Biochemist: What surface of the target does the binder cover?

Structural biologist: A helical patch and the neighbouring loop on large ribosomal subunit protein uL22 from Planctomycetota. All the structures and binding outcomes here are computed predictions, not assay results.

Biochemist: The target sequence is: MKFYAIHKYARITPRKARYVVDMIRNKTANEALEILATVPKRASYFVKKVLNSAVANAAQQEGIKLGNLFVREAKVHGGPTLKRYRPGPMGRAMGILKHTSHIEITLVEKAPEVEKPKDKAAKAKKDQKAETKKDKRGE

The starting antibody Fv, numbered sequentially along each chain, is: VH: QVQLQQSGAELSKPGASVKMSCKASGYTFDNTEIHWIKQRPGQGLEWIGYIGLEYGETEYNQNFKDKATLTADKSSSTAYMELSSLTSEDSAVYYCARFGRDRSYWGQGTTLTVSS VL: DIQLTQSPSSLAVSAGDNVTMSCKSSQSLLFKVLKVNVLAWYQQKPGQSPKLLIYWASKRASGVPDRFTGSGSGTDFTLTISRVQVEDLAIYYCHQQYSPFTFGGGTKLEIK

This is the structural model for those sequences.
């Protein structure tokens, strides 16, 4: 099961945001939070908000094992570039570009193996041996 | 509203297998997990494993990986547990349960007696 | 696997007394993102299925009297029952579903 959150228009460059999200991919939610505490506050602030939102969505699920939540996907997309102005030389305004990012986090709970019901070959062989003799004896 | 109805008491012999059921009714969500818990007479609660009713996903306590097999029938909202190679150590009450954050629902228990 | 150790294994008190019992976890149950401790307390009366009393260490489930109080953090947790009633005769279990699932050994409460 997957738990998703996104933060659009974060006032951080995609490159800086990608550096942070790459550090938390495939970590538990607790580990991810600990890693975010070691990263500069501005970059970690936005990623932490997305992590908190994804965790809040997961916490609504019945039977959720919070210690088994992993960051499976963490993606950054470029958002719109905002134009801003500062005072410059000779009383002129100087244009500056403020990049934005869209930050996505997907959490998963530890998934069971899909390809099998457990116990197949060994138990089936043992049960076949016992059950055939039982059936013949007229249970 | 939510109810878990378990199958009746079982009497079995050593070396045999037994299959018991747990039917969920009331509020049935697609993401329902049915957990199984063992309680020997005069002893505590021991988690066996769970099965998801939607997709049949399972997780087992390591101590029960070779003892218990969990299956489910989504159409009837029924979970099953099969115990194999029975010994006297398997004599217990077996509960099925749903664990939410702020609530839980338990079946009435199925008593298994393994005697020679 | 996270192990839960409960103490005492049993105790006997008079109606109206206050009691406390302990549950100690082999690992921290603190989920830091939500700042909650993923520990529950269950009551099992004789001949009955367990009933949830406390979740996230300190929050009472619906319908649970306020004389039941959970506290603690990290690895050390306490259930307190104020003004014990005769109907509180039960075994009390701590339980964690932080990763995956375990129960404590239980504390049996008897009323003199």
């Amino acid at each position: 099961m997957k738990f998703y959150a996104i933060h659009k228009y974060a006032r951080i460059t995609p490159r800086k945001a990608r550096y942070v999200v790459d550090m938390i991919r495939n970590k538990t939610a607790n580990e991810a939070l600990e890693i975010l505490a070691t990263v500069p506050k501005r970059a970690s602030y936005f990623v932490k908000k997305v992590l908190n939102s994804a965790v809040a969505n997961a916490a609504q699920q019945e039977g959720i094992k919070l210690g088994n939540l992993f960051v499976r996907e963490a993606k950054v997309h470029g958002g719109p570039t905002l134009k801003r102005y500062r005072p410059g030389p000779m009383g002129r305004a100087m244009g500056i570009l403020k990049h934005t990012s869209h930050i996505e986090i997907t959490l998963v709970e530890k998934a069971p193996e899909v390809e099998k019901p457990k116990d197949k070959a060994a138990k089936a062989k043992k049960d076949q041996k016992a059950e055939t003799k039982k059936d013949k004896r007229g249970e | 509203q939510v109810q878990l109805q378990q199958s009746g008491a079982e009497l079995s012999k050593p070396g045999a297998s037994v299959k018991m059921s747990c039917k969920a009714s009331g509020y049935t969500f697609d993401n329902t997990e049915i957990h199984w818990i063992k309680q020997r007479p005069g002893q505590g609660l021991e988690w066996i494993g769970y099965i998801g009713l939607e997709y049949g996903e399972t997780e087992y306590n390591q101590n029960f990986k070779d003892k218990a097999t969990l299956t489910a029938d989504k159409s009837s909202s029924t979970a099953y547990m099969e115990l194999s190679s029975l010994t006297s150590e398997d004599s217990a009450v077996y509960y099925c349960a749903r664990f939410g954050r702020d609530r839980s629902y338990w079946g009435q228990g199925t008593t298994l007696t393994v005697s020679s | 696997d996270i192990q839960l150790t409960q103490s005492p294994s049993s105790l006997a008190v008079s109606a109206g007394d206050n009691v406390t019992m302990s549950c100690k976890s082999s690992q921290s149950l603190l989920f830091k993102v939500l700042k909650v401790n993923v520990l529950a307390w269950y009551q099992q009366k004789p001949g009955q299925s367990p009933k949830l009393l406390i979740y996230w260490a300190s929050k009472r489930a619906s319908g649970v009297p306020d004389r039941f109080t959970g506290s603690g953090s990290g690895t050390d947790f306490t259930l307190t029952i104020s003004r014990v009633q005769v109907e509180d005769l039960a075994i009390y279990y701590c339980h964690q579903q932080y990763s995956p699932f375990t129960f404590g050994g239980g504390t049996k409460l008897e009323i003199k």

Is binding impaired by light-chain F31R?

Structural biologist: Yes, predicted binding is greatly impaired. Light-chain Phe31, in CDR-L1, rests against target Ala29, Val55 and Leu66. Arginine probably suits that hydrophobic patch poorly, and the variant has no reliable pose. The starting sequence remains our working design.

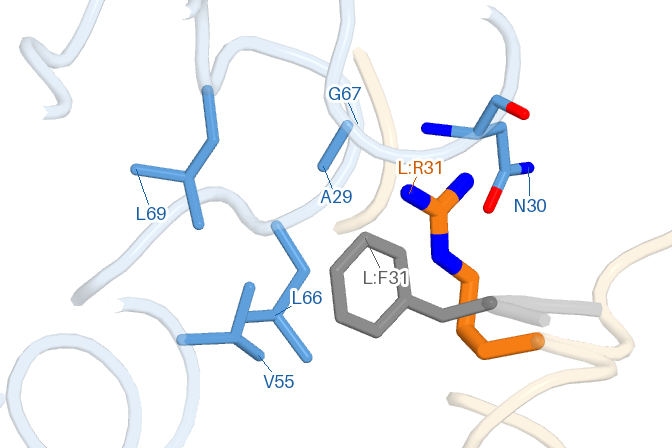
Light-chain F31R, with the old side chain gray, the new one orange, and target residues including Ala29, Val55 and Leu66 blue. Dashes in these pictures mark polar contacts in a single prediction; some don't hold up in repeat predictions, and the text doesn't count them.

Biochemist: Does heavy-chain Y105F with light-chain L34K and Y98T give the target a stronger partner?

Structural biologist: No, a far weaker one is predicted. Light-chain Leu34 normally touches target Val55, light-chain Tyr98 hydrogen-bonds to target Asn30 and Gly67, and heavy-chain Tyr105 has no stable contact. Charging the leucine site or removing the light-chain ring could hurt, but the variant cannot be placed with confidence.

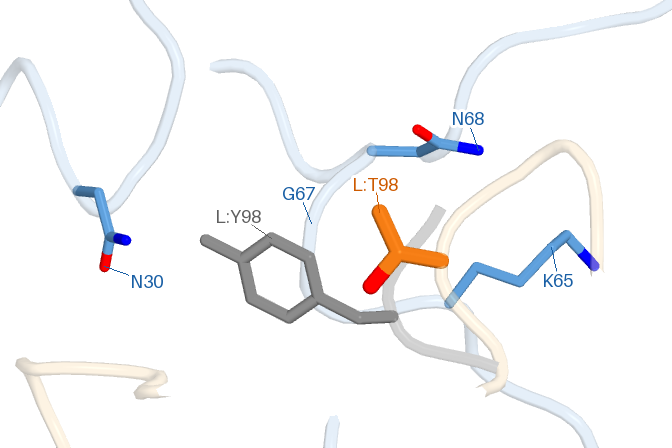
Light-chain Y98T beside target Asn30, Lys65, Gly67 and Asn68.

Biochemist: Could heavy-chain R98H with light-chain K32R and Y98W weaken the interaction?

Structural biologist: Yes, it is expected to weaken greatly. These swaps alter light-chain Tyr98 and two salt-bridging residues: heavy-chain Arg98, paired with target Glu62, and light-chain Lys32, paired with target Glu34. No dependable pose shows which contacts survive.

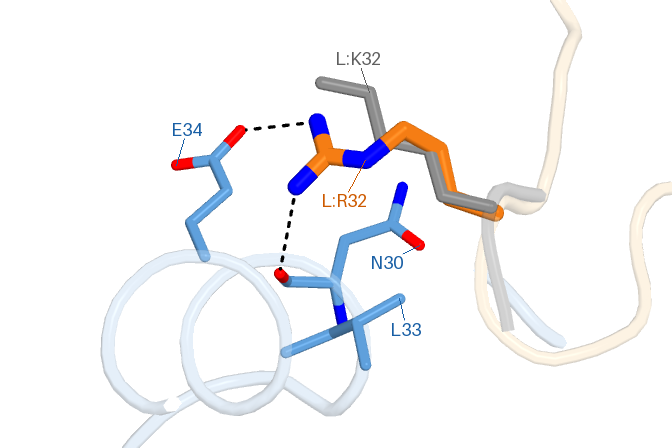
Light-chain K32R beside target Asn30, Leu33 and Glu34.

Biochemist: Is binding impaired by light-chain L30Y?

Structural biologist: Not at all; predicted binding is enhanced, and this becomes the working design. Both residues hydrogen-bond through their backbone to target Asn30. The pose shifts and light-chain Lys32 now lies against target Glu34, so the benefit may be indirect.

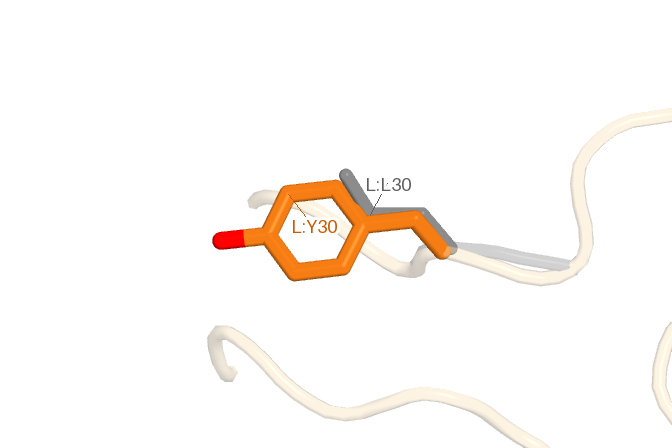
Light-chain L30Y, with no target residue near enough to draw.

Biochemist: Do heavy-chain N31L and E59F with light-chain F31Y make a stronger partner?

Structural biologist: No, a much weaker one in the model. Heavy-chain Leu31 loses asparagine's hydrogen bond to target Gln61, while heavy-chain Phe59 reaches target Pro112. Light-chain Tyr31 gains a hydrogen bond to the backbone of target Leu66 but leaves Ala29, and its CDR-L1 neighbours lose contacts with target Asn30 and Glu34. The gains apparently fail to offset the losses.

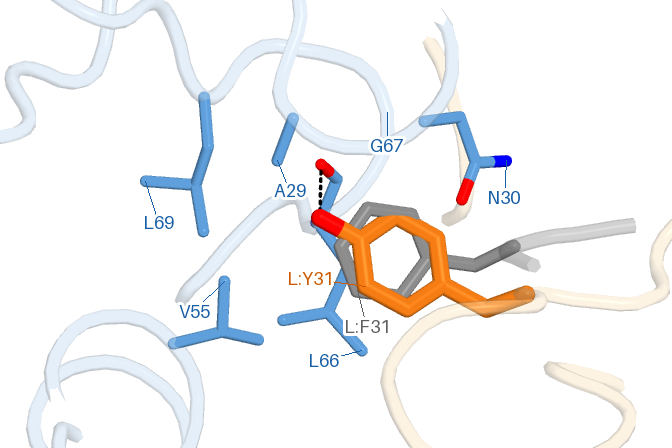
Light-chain F31Y among target Ala29, Asn30, Val55 and Leu66.

Biochemist: Could light-chain L34Q, V38W and F101W weaken the interaction?

Structural biologist: Yes, severely, by prediction, leaving no trustworthy pose. The original residues respectively meet target Val55, graze Leu66 and lean on Lys65. Polarity beside the valine or crowding by the tryptophans might be responsible.

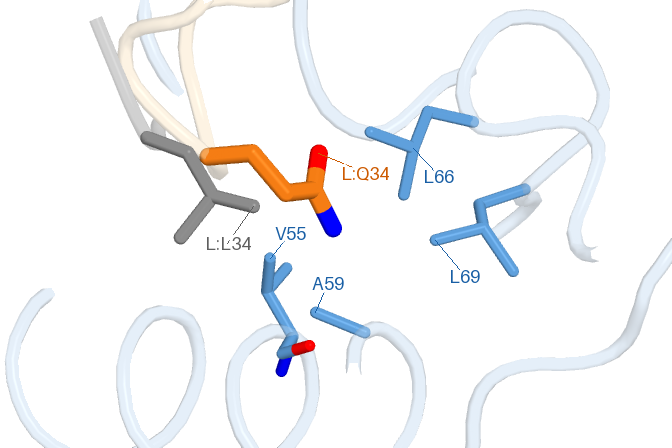
Light-chain L34Q near target Val55, Ala59, Leu66 and Leu69.

Biochemist: Is binding impaired by light-chain F31W?

Structural biologist: Yes, computed binding falls sharply, and the placement is uncertain. Phenylalanine fits against target Ala29, Asn30, Val55 and Leu66. Tryptophan is also aromatic but larger, suggesting that shape matters here alongside hydrophobicity.

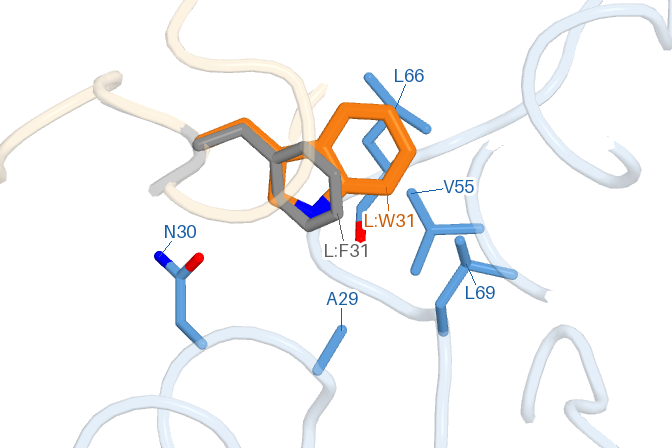
Light-chain F31W among target Ala29, Asn30, Val55 and Leu66.

Biochemist: Does light-chain K32R alone offer a stronger partner than the working design?

Structural biologist: No, a far weaker one is predicted. Arginine keeps lysine's backbone hydrogen bond to target Asn30, its salt bridge with Glu34 and its packing against both. The pose moves, but the contacts don't explain the loss.

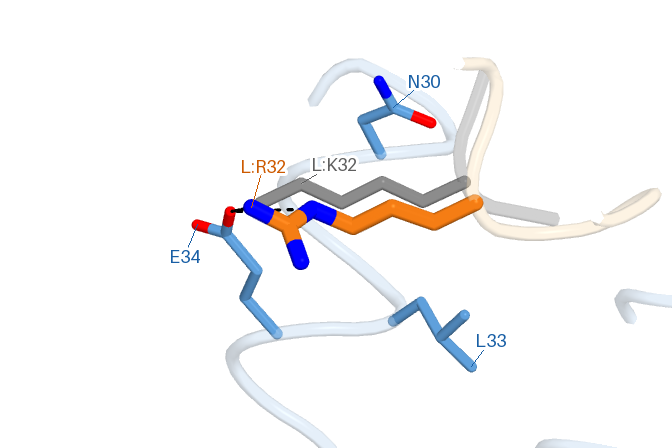
Light-chain K32R with target Asn30, Leu33 and Glu34.

Biochemist: Could heavy-chain D30T, N31Y and G100F weaken the interaction?

Structural biologist: Unlikely; they are predicted to strengthen it, and all are carried forward. Heavy-chain Tyr31 still rests on target Met1 and Gln61, though without the hydrogen bond. Heavy-chain Phe100 presses against target Glu62, which glycine only grazed, while heavy-chain position 30 still lacks a steady contact.

As the pose shifts, heavy-chain Glu33 leaves the like-charged target Glu109 and gains a backbone hydrogen bond with Glu62. Light-chain Gln97 also engages target Gly63 and Ile64. Better packing and less repulsion may both help, but this step isolates no single swap.

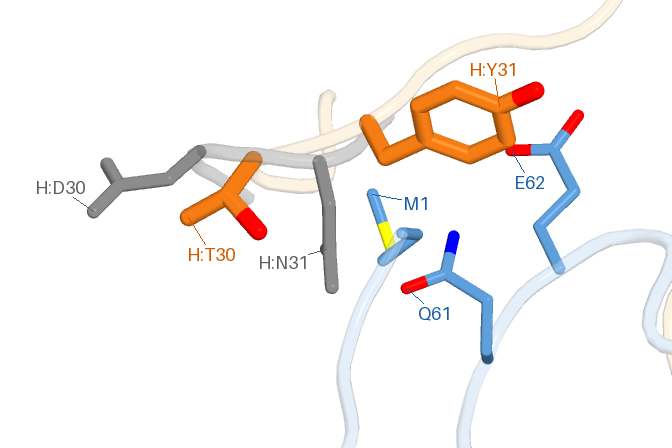
Heavy-chain N31Y and D30T with target Met1, Gln61 and Glu62.

Biochemist: Is binding impaired by heavy-chain E33D with light-chain Y30L and F101W?

Structural biologist: Yes, heavily, according to the prediction, which settles on no clear pose. The step shortens a side chain lying against target Glu62, undoes the earlier light-chain swap and enlarges the ring beside target Lys65. Any of these could contribute.

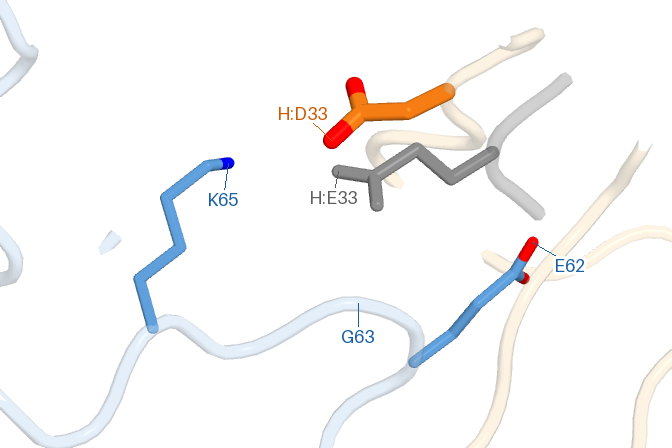
Heavy-chain E33D near target Glu62, Gly63 and Lys65.

Biochemist: Does heavy-chain E33D with light-chain Y30F and F101Y yield a stronger partner?

Structural biologist: No, a much weaker one is expected. The new light-chain residues keep their contacts with target Asn30 and Lys65. Heavy-chain Asp33, however, loses target Glu62, and heavy-chain Arg98 and light-chain Gln97 lose contacts along the same loop. Aspartate may be too short, though it is never tried alone.

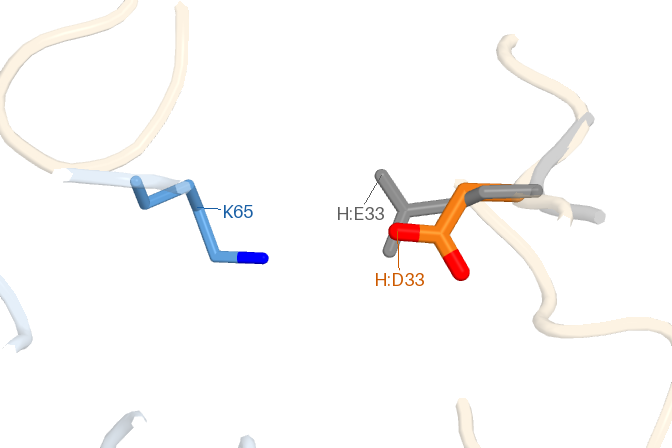
Heavy-chain E33D beside target Lys65.

Biochemist: Could heavy-chain Y31H with light-chain Y30D and Y98G weaken the interaction?

Structural biologist: Yes, the modelled interaction is far weaker. Heavy-chain His31 keeps target Met1 but loses Gln61. Light-chain Asp30 and Gly98 give up the hydrogen bonds to target Asn30 and Gly67, and light-chain Lys32 loses its salt bridge. A new contact between light-chain Trp56 and target Ala59 seems poor compensation.

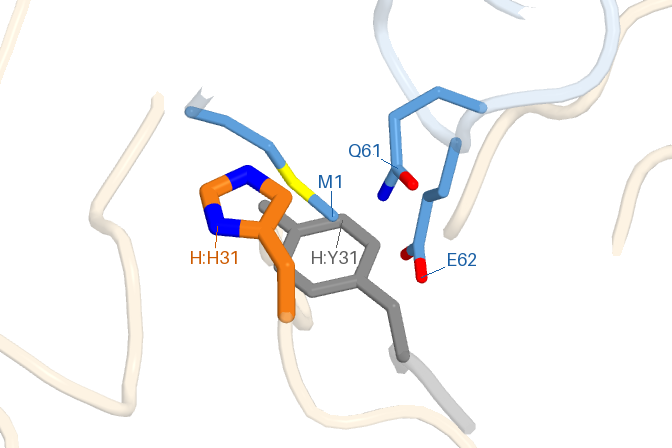
Heavy-chain Y31H beside target Met1, Gln61 and Glu62.

Biochemist: Is binding impaired by heavy-chain Y50R and F99V with light-chain K32R?

Structural biologist: Yes, predicted binding is greatly impaired. Where tyrosine only brushed target Lys65, heavy-chain Arg50 puts a like charge beside it, although it also bridges to target Glu109. Heavy-chain Val99 keeps the backbone bond to target Gly63. Light-chain Arg32 keeps its contacts too, but is costly on its own, so the other swaps are hard to judge.

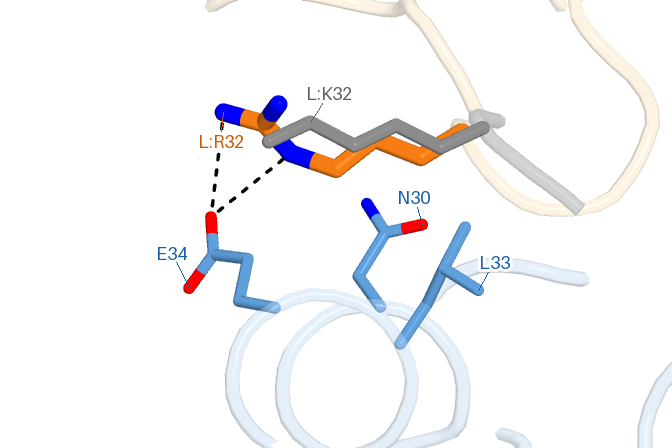
Light-chain K32R near target Asn30, Leu33 and Glu34.

Biochemist: Does light-chain K32H give the target a stronger partner?

Structural biologist: No, a far weaker one by computation. Histidine holds on to target Asn30 but loses both the packing and the salt bridge with Glu34, plausibly because it is shorter and mostly uncharged.

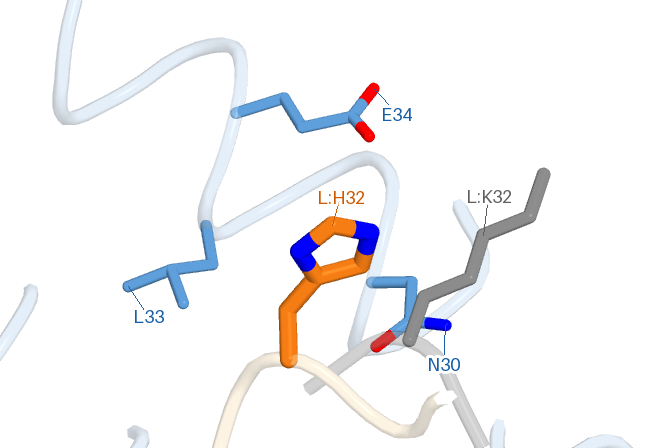
Light-chain K32H beside target Asn30, Leu33 and Glu34.

Biochemist: Could light-chain V33P, Q97M and Y98F weaken the interaction?

Structural biologist: Unlikely; the model has them strengthening it, and they join the working design. Light-chain Pro33 keeps target Ala29, Leu33 and Val55 while leaving Asn52. Light-chain Met97 stays on target Gly63 without the hydrogen bond to Ile64. Light-chain Phe98 retains its packing and backbone bond with target Gly67 but drops the bond to Asn30.

Elsewhere, light-chain Val38 settles against target Leu66, and light-chain Ser99 loses its bond to target Asn68. Nonpolar packing or a stiffer CDR-L1 might outweigh the lost hydrogen bonds, but the contacts leave that open.

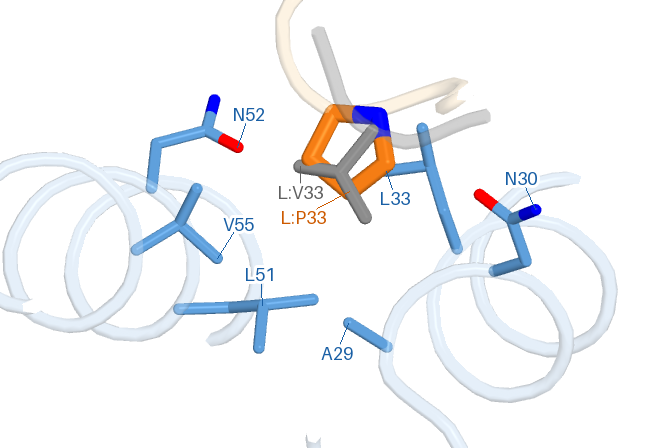
Light-chain V33P among target Ala29, Leu33, Asn52 and Val55.

Biochemist: Is binding impaired by heavy-chain Y31F with light-chain S99I and P100A?

Structural biologist: No, predicted binding is roughly preserved, and the working design stays unchanged. Heavy-chain Phe31 keeps target Met1 but loses Gln61 and Glu62. Light-chain Ile99 gains packing with target Gly67 and a backbone hydrogen bond with Asn68, while light-chain position 100 remains marginal. Target Leu66 trades light-chain Val38 for light-chain Phe98. The gains and losses may cancel.

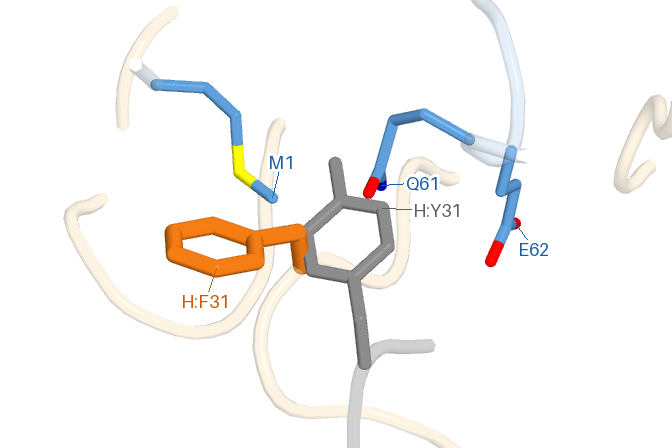
Heavy-chain Y31F beside target Met1, Gln61 and Glu62.

Biochemist: Which design comes out best overall?

Structural biologist: The one carrying heavy-chain D30T, N31Y and G100F with light-chain L30Y, V33P, Q97M and Y98F. It is predicted to bind far better than the start, with a confidently modelled interface.

Its sequence is: VH: QVQLQQSGAELSKPGASVKMSCKASGYTFTYTEIHWIKQRPGQGLEWIGYIGLEYGETEYNQNFKDKATLTADKSSSTAYMELSSLTSEDSAVYYCARFFRDRSYWGQGTTLTVSS VL: DIQLTQSPSSLAVSAGDNVTMSCKSSQSLYFKPLKVNVLAWYQQKPGQSPKLLIYWASKRASGVPDRFTGSGSGTDFTLTISRVQVEDLAIYYCHQMFSPFTFGGGTKLEIK

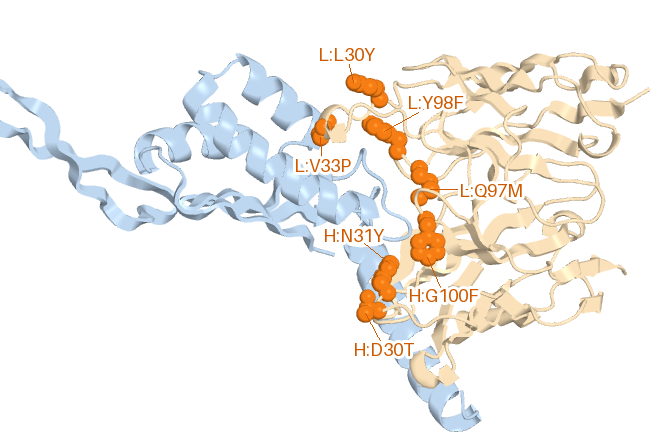
The final complex, with the target pale blue, the binder pale orange and side chains that differ from the start as orange spheres.

Biochemist: What does this target want from a binder?

Structural biologist: On the helical patch, the predictions favor nonpolar light-chain Phe31, Pro33 and Leu34 around target Val55. Beside them, they favor light-chain Tyr30 and specifically lysine at light-chain position 32, paired with target Glu34.

Along the loop, they favor surrounding target Glu62 with the rings of heavy-chain Tyr31 and Phe100, the long side chain of heavy-chain Glu33 and the positive charge of heavy-chain Arg98. Heavy-chain Phe99 and light-chain Phe98 make backbone bonds to target Gly63 and Gly67, while light-chain Phe101 and acidic heavy-chain Glu59 meet target Lys65.

The clearest things to avoid are arginine or tryptophan at light-chain position 31, and arginine or histidine at light-chain position 32. Polar residues at light-chain position 34, small ones at light-chain position 98 and aspartate at heavy-chain position 33 also look unfavorable, though that evidence comes only from combined swaps.